Changing a minibinder against a 3-beta hydroxysteroid dehydrogenase/isomerase domain

The target is a 3-beta hydroxysteroid dehydrogenase/isomerase domain-containing protein from Agaricales.

Target sequence: MPSTKDIYLVIGGSGFVGRHIVQQLLDRGDTVSVLDIVQRYHDVPFYSADISDQEQVASALRRSGATCIIHTASPPAGLSDPALYWKVNVDGTKAVIAAAVECAVKKLVFTSSAGVVFAGSDLIDVDERLPPPERPMDAYNESKAKAEEAVIAANGKNGLLTVALRPAGIFGHVAFIHEDSSLH

Starting minibinder sequence: MKEKYPYINFSLTPKIVDGKPRTEVTIRTDKGEVLKIAIKPNDLKAFLKVIEYVLSSGVFEPVN

Here is the predicted structure of the unmutated complex.
Amino acid sequence: MPSTKDIYLVIGGSGFVGRHIVQQLLDRGDTVSVLDIVQRYHDVPFYSADISDQEQVASALRRSGATCIIHTASPPAGLSDPALYWKVNVDGTKAVIAAAVECAVKKLVFTSSAGVVFAGSDLIDVDERLPPPERPMDAYNESKAKAEEAVIAANGKNGLLTVALRPAGIFGHVAFIHEDSSLH
Amino acid sequence: MKEKYPYINFSLTPKIVDGKPRTEVTIRTDKGEVLKIAIKPNDLKAFLKVIEYVLSSGVFEPVN
Repeated sequence: MPSTKDIYLVIGGSGFVGRHIVQQLLDRGDTVSVLDIVQRYHDVPFYSADISDQEQVASALRRSGATCIIHTASPPAGLSDPALYWKVNVDGTKAVIAAAVECAVKKLVFTSSAGVVFAGSDLIDVDERLPPPERPMDAYNESKAKAEEAVIAANGKNGLLTVALRPAGIFGHVAFIHEDSSLH
Repeated sequence: MKEKYPYINFSLTPKIVDGKPRTEVTIRTDKGEVLKIAIKPNDLKAFLKVIEYVLSSGVFEPVN
């Protein structure tokens, strides 16, 4: 890890992907805590919060002392609930950004879904006459794209540096295309 | 003027290296390809390598 002694808050750290990120940080000797709606592990400090509530996120940031947020929270893909996707992904990410600015957090890493970028266009272009069928993933993908847009727009403002992790390239297809619910 | 990319593109490509299956992890930024490594096939571990790179490198840059 870098010598700059970041303190990490993993938002969504009770989820499958989030837990592996937490474990990787722990294995490296980093200081890490978790923000999620439910606690599943008891080896790191845990903060229960609704990420769409800026004050709850800011409270966790102040109590943890986090300098770097890893935002991996999302409802599972494939739900038929557009309002939930918007509330968690769009409103939630905007609240996380606002809380990060309020608490002078230095870094934000956002996990853009492979399904948002990869499954929507690159796999379907072999038959350009047929638009992809409308799917429950449309609300999920739109909400993740809007969240990514907010993260990118925040970069370099108010002392916060942001990065979105985005799958790219047609060649060699990303294996996340049919992610199950265990990756949220 | 072109704005800098505040995001990291990555890809996971199956390959055969020395007769063994591997996943090639490629990371690209606005400076081009900045990492290409081959690991044992595991999509989650490959993604965690992308996270590791981001946290340990100087890829954080403000937008001009």

All structures and effects on binding described here were computed, not measured.

1. L48I+V54W reduced predicted binding relative to the starting design, the first incumbent. Both changes lay in the binder's helix, where L48 had packed against target H20, I21 and Q24, and V54 against target V109. The model could not place the new design reliably. A bulky tryptophan or a beta-branched isoleucine may have fitted poorly, but neither could be blamed individually.

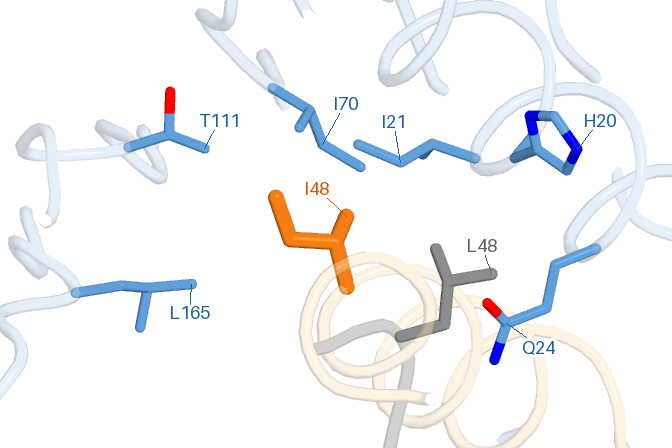
L48I laid onto the earlier pose near target H20, I21 and Q24, with the old side chain gray, the new one orange and target residues blue. Here and below, any dashes link polar atoms that lie close in one sampled model; the text goes by what most predictions agree on, which may be fewer bonds.

2. E3A improved the modelled interface greatly and became the incumbent. E3, in the binder's N-terminal loop, had made no steady contact, whereas A3 hydrogen-bonded through its backbone to target N155. The pose shifted, bringing binder K2 against target N155, F47 against F118 and V54 against V163, while a few other contacts lapsed. Removing a long, charged side chain perhaps let the loop settle closer.

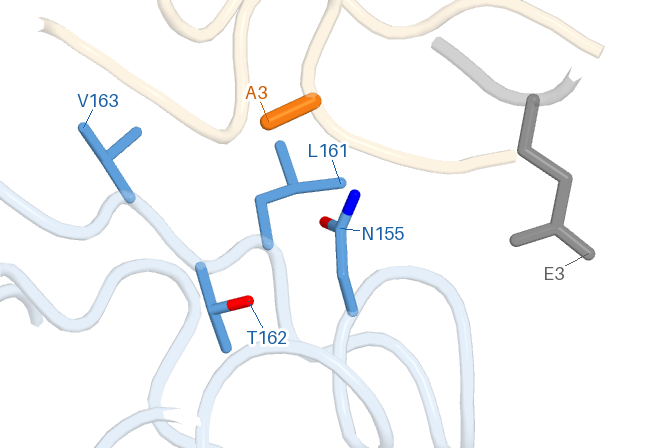
E3A near target N155, L161 and V163, with the old binder laid onto the new pose.

3. N9D+L55I was less likely to bind, by the model, and was dropped. In the binder's first strand, D9 formed a salt bridge with target R166, which N9 had only grazed. In the helix, I55 kept target Y8 and added R28, which also gained a hydrogen bond from binder S56. Binder V54 lost target V163, but these mostly promising contacts did not explain the decline.

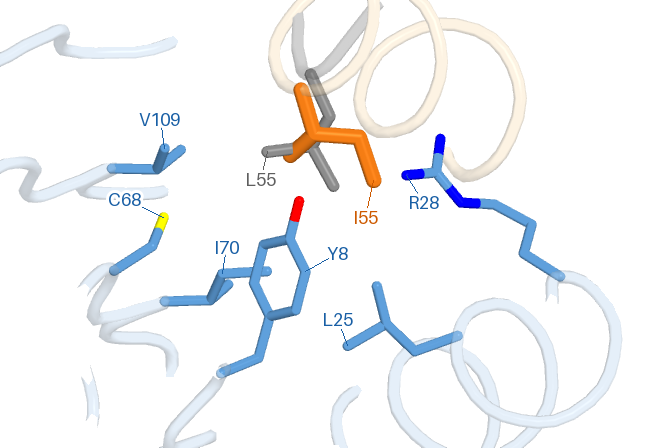
L55I beside target Y8, L25 and R28.

4. Y5F+Y7F was computed to be unfavorable. Each change removed a hydroxyl group. Binder position 5 only brushed target V163 either way, while F7, in the strand, retained target I152 and R166 and added E148 and A164. Binder V54 again lost target V163. Wider contact at position 7 was not enough to displace the incumbent.

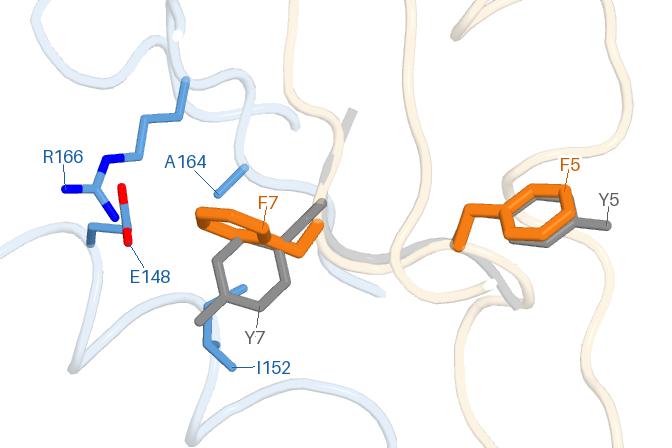
Y5F+Y7F, with target E148, I152, A164 and R166.

5. With D43P+L44I+L55I, predicted binding improved, and all three changes were carried forward. Near the start of the binder's helix, where proline is often well tolerated, P43 packed on target V174; D43 had lacked a steady partner. I44 kept the leucine's contacts with target F16, H20 and F118. I55 again reached target R28, as did binder S56, and the strand gained contacts with target E148 and A168. No change could be credited alone.

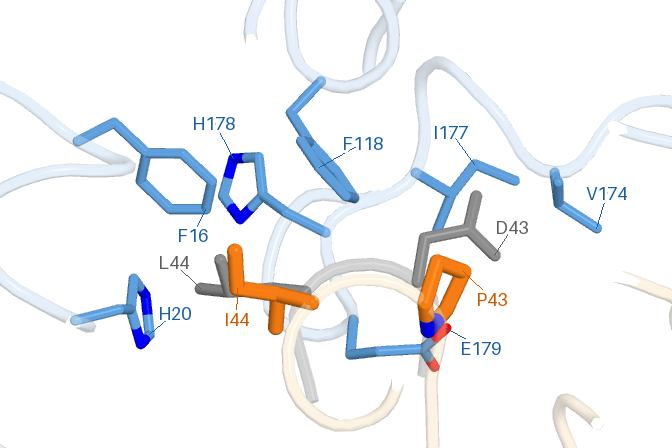
D43P+L44I near target F16, H20, F118 and V174.

6. Y7V+L12F+L48F left predicted binding about the same, so the incumbent stayed. The smaller V7 lost target E148. F12 packed on target V116, giving up the leucine's contact with I170 and its backbone hydrogen bonds to G169 and F171. F48 traded target H20 and a hydrogen bond to Q24 for L25 and R28. Gains and losses may have cancelled.

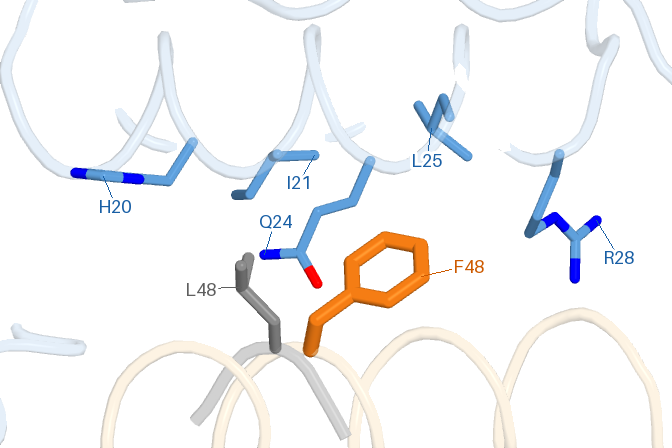
L48F among target H20, I21, Q24, L25 and R28.

7. The modelled interface deteriorated with Y7W+F47T. From the binder's helix, F47 had reached target V17, A114, F118 and L165, but the small, polar threonine kept only F118. W7 exchanged target E148 for A164, and neighboring binder I8 lost its packing on target V163 and L165. Underfilling the hydrophobic site around position 47 was a plausible cause, although the tryptophan may have contributed.

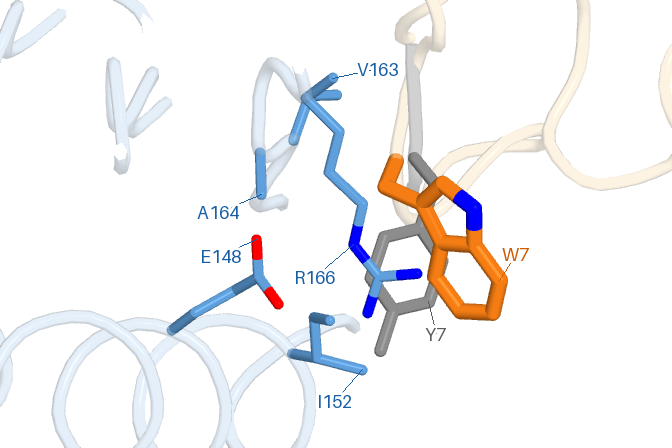
Y7W beside target E148, I152, A164 and R166.

8. Y7F alone made no appreciable difference to predicted binding and was not kept. The ring still lay against target I152 and R166, touching A164 in place of E148, while binder F10 moved from target A114 to L165. The tyrosine hydroxyl therefore seemed dispensable in this incumbent.

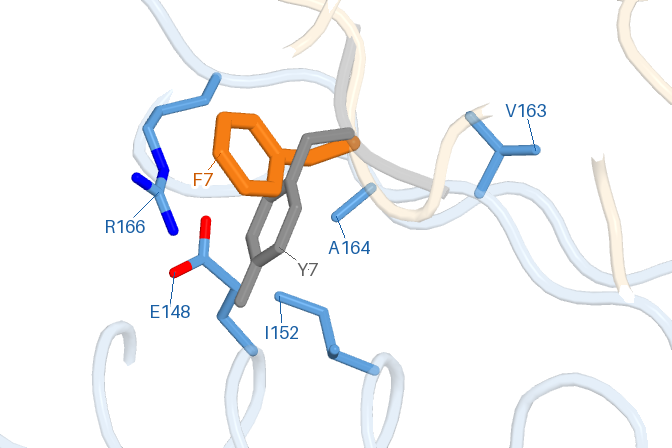
Y7F beside target I152, A164 and R166.

9. L12F+N42R sharply reduced predicted binding. F12 packed on target F118 and again lost the backbone bonds to G169 and F171. In the loop before the binder's helix, N42 had grazed target E179, but R42 found no steady partner despite its complementary charge. Since design 6 had tolerated L12F, either the arginine was costly or the other changes in that design had compensated.

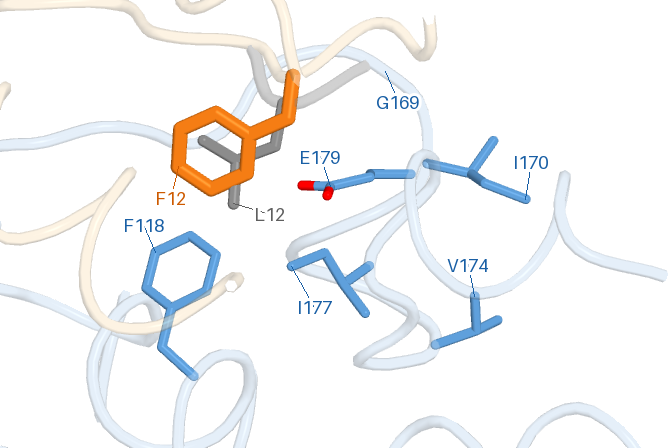
L12F near target F118, G169 and I170.

10. F47H+L48I+F60L was computed to be unfavorable. The more polar H47 only skimmed target V17, T111 and G115. I48 preserved the leucine's packing but lost its backbone hydrogen bond to target Q24. In the binder's C-terminal loop, L60 kept target K107 and L161 through V163 but no longer reached L108 or V109. Both phenylalanines had apparently covered surface that their smaller replacements could not.

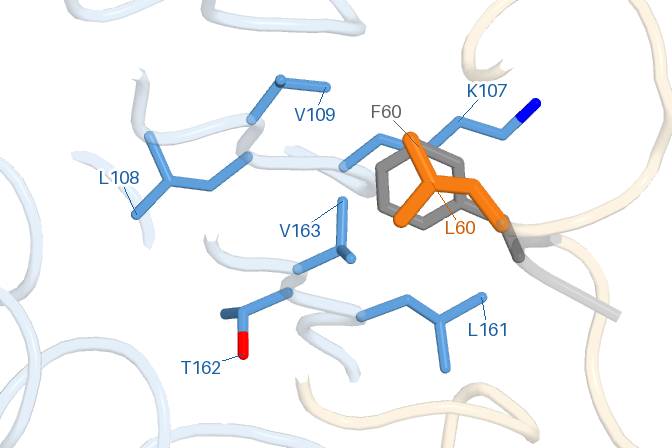
F60L against target K107, V109, L161 and V163.

11. N9D+S56D was more likely to bind, by the model, and became the incumbent. D9 retained target A168 and added packing and a salt bridge with R166. On the binder's helix, D56 turned the serine's hydrogen bond with target R28 into a salt bridge. Each carboxylate thus faced an arginine, with no contacts lost elsewhere. N9D had also been part of unfavorable design 3, so the benefit may have come from S56D or depended on the accompanying changes.

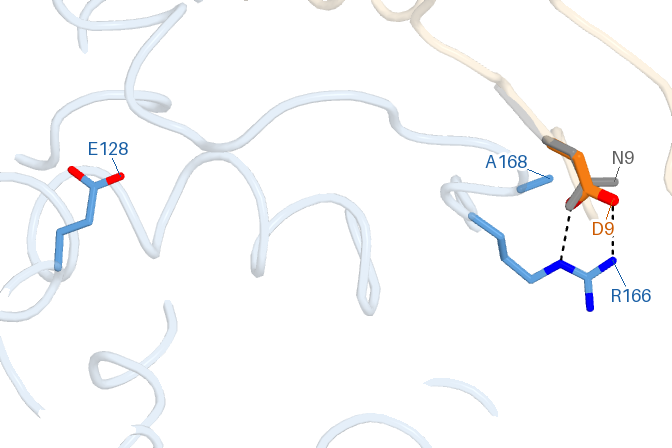
N9D near target E128, R166 and A168.

12. Predicted binding fell with Y7N+D9S+I44L. N7 touched only target I152, losing E148 and R166, and the neutral S9 gave up the salt bridge to R166. L44 met the same target residues as the isoleucine, although binder F47 lost target L165. The loosened hold on that arginine from two strand positions offered the likeliest explanation.

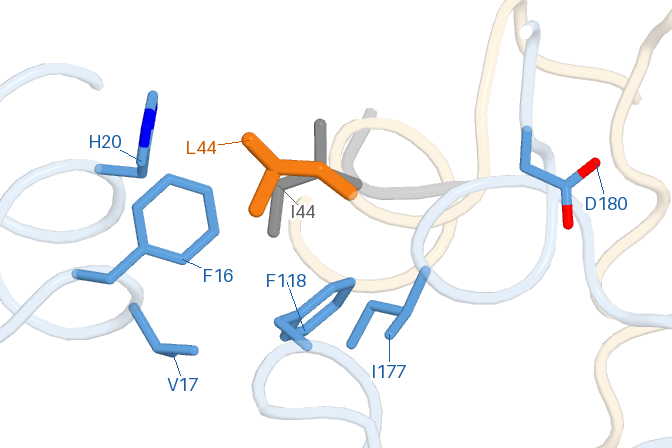
I44L beside target F16, H20 and F118.

13. I8M+D9S+L12A made the modelled interface deteriorate severely. M8 preserved the packing on target V163 and L165 and the backbone bonds to A164 and R166. However, S9 again lacked the salt bridge, and A12 lost target I170 along with the backbone bonds to G169 and F171. Weakening the binder's strand at two places may have cost more than it could absorb.

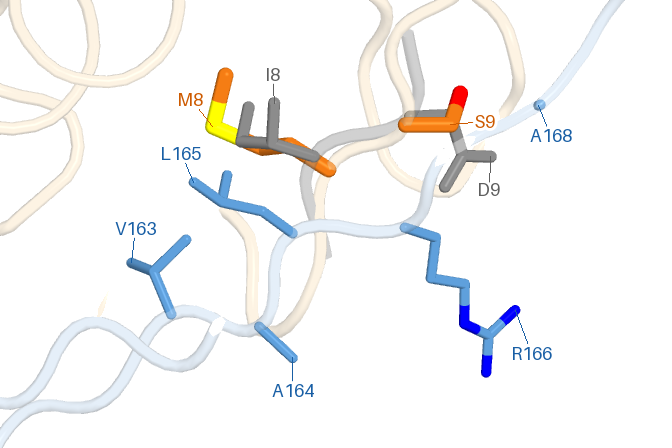
I8M+D9S along target V163, L165, R166 and A168.

14. I55M+V59I was much less likely to bind, by the model. M55 kept target Y8 but exchanged R28 for C68, while I59, in the following loop, touched target V163 as the valine had. Elsewhere, binder I8 lost target V163 and binder V54 lost target V109. The altered side chains may have disturbed neighboring packing, though the contacts hardly accounted for so large a drop.

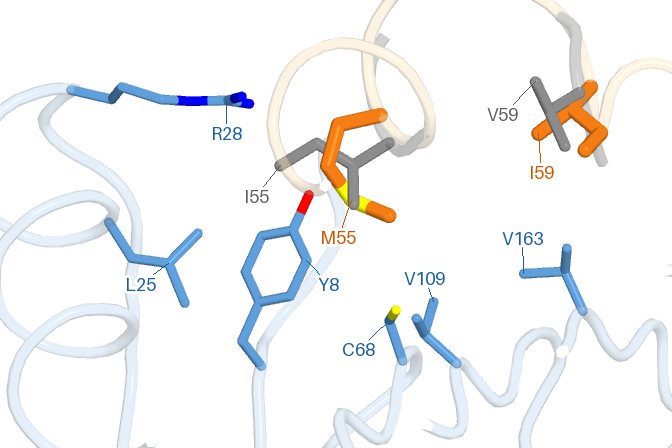
I55M+V59I near target Y8, R28, C68 and V163.

15. P6W+P43M+F47I was computed to be strongly unfavorable. P6, just before the binder's strand, had formed a backbone hydrogen bond with target A164; W6 lost it and merely brushed the surrounding surface. M43 touched target F118 instead of F176, the proline's partner in the incumbent. I47, like the earlier threonine, kept only target F118, suggesting that hydrophobicity could not replace the reach of a phenyl ring.

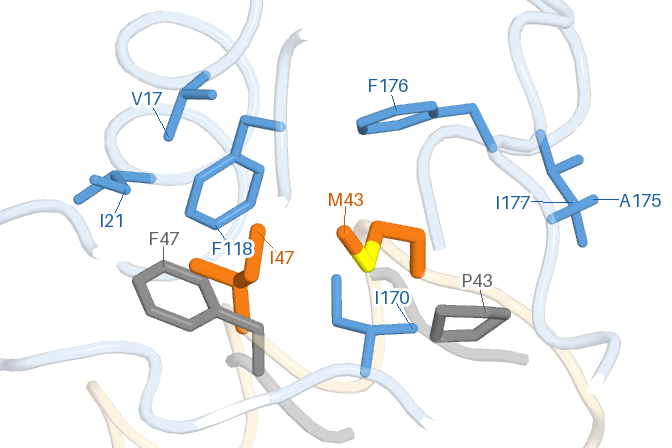
P43M+F47I near target V17, F118 and F176.

16. I8V+T13P+F47H greatly reduced predicted binding. V8 lost target V163 and the backbone bond to A164, and P13, a residue ill suited to strands, lost the threonine's contact with target F171. H47 hydrogen-bonded to target T111 and kept L165, but left V17, A114 and F118. The pose shifted, and binder D9 lost its salt bridge. One new polar contact apparently could not offset such widespread disruption.

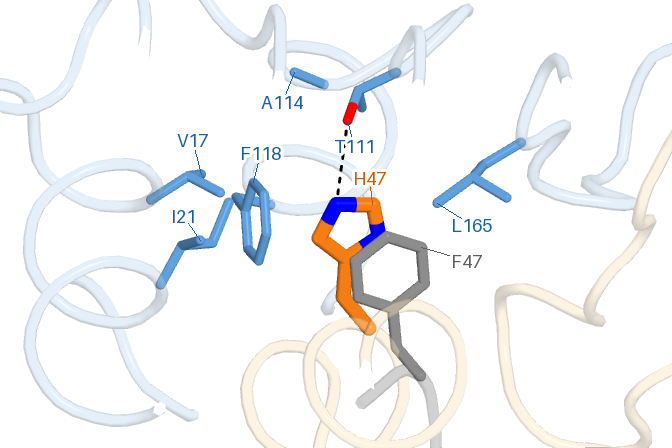
F47H among target V17, T111, F118 and L165.

17. Under L48H+E52H, the modelled interface deteriorated markedly. H48 hydrogen-bonded to target Q24 and stayed against H20, but lost the hydrophobic I21. One helical turn along, H52 packed on target Q24 and R28, which the glutamate had only grazed. Losing nonpolar packing at position 48, or a negative charge near the arginine, could each have contributed.

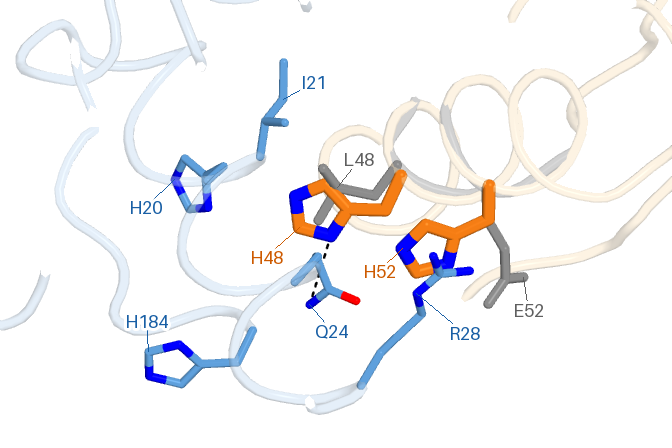
L48H+E52H facing target H20, I21, Q24 and R28.

18. A3P+V54T left the binder far less likely to bind, by the model. P3 packed on target N155 but lost the backbone hydrogen bond, consistent with proline's lack of an amide hydrogen. Binder K2 also left that asparagine, and binder Y7 lost target E148 and I152. T54 kept target V109 and swapped V163 for L165, bringing a hydroxyl into nonpolar surroundings. Either change could have been responsible.

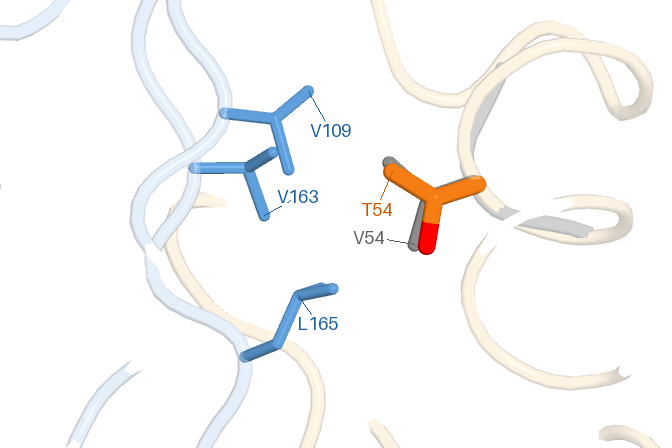
V54T beside target V109, V163 and L165.

Design 11 was the best overall. It carried E3A+N9D+D43P+L44I+L55I+S56D and had a confidently modelled interface, with predicted binding far better than at the start.

Final minibinder sequence: MKAKYPYIDFSLTPKIVDGKPRTEVTIRTDKGEVLKIAIKPNPIKAFLKVIEYVIDSGVFEPVN

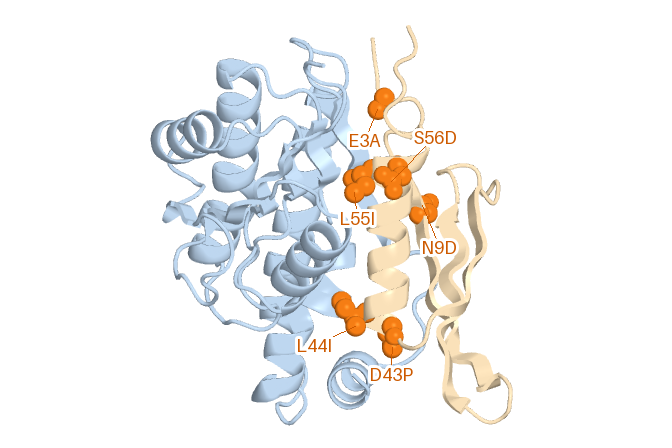
The final complex, with the target pale blue, the binder pale orange and side chains that differ from the start as orange spheres.

For this target, the predictions favor a binder that pairs its backbone with target A164 through F171, using positions 6, 8, 10 and 12. Nonpolar I8, F10 and L12 add packing along that stretch, while position 7 accepts tyrosine or phenylalanine. Ahead of the strand, alanine is preferred to glutamate at position 3, beside target N155, the clearest gain from a single change.

They also favor a hydrophobic helix face: P43 and I44 near target F176 and F16, F47 reaching target V17, A114, F118 and L165, L48 against target I21, and V54 and I55 against target V109 and Y8. Beyond the helix, F60 spans the target strands bearing V109 and V163. Aspartates at binder positions 9 and 56 complement target R166 and R28.

The predictions argue against shrinking F47 or F60, placing polar side chains at binder positions 47, 48 or 54, removing the charge at 9, and introducing proline at 3 or 13. These cautions come from combined changes, so each is tentative.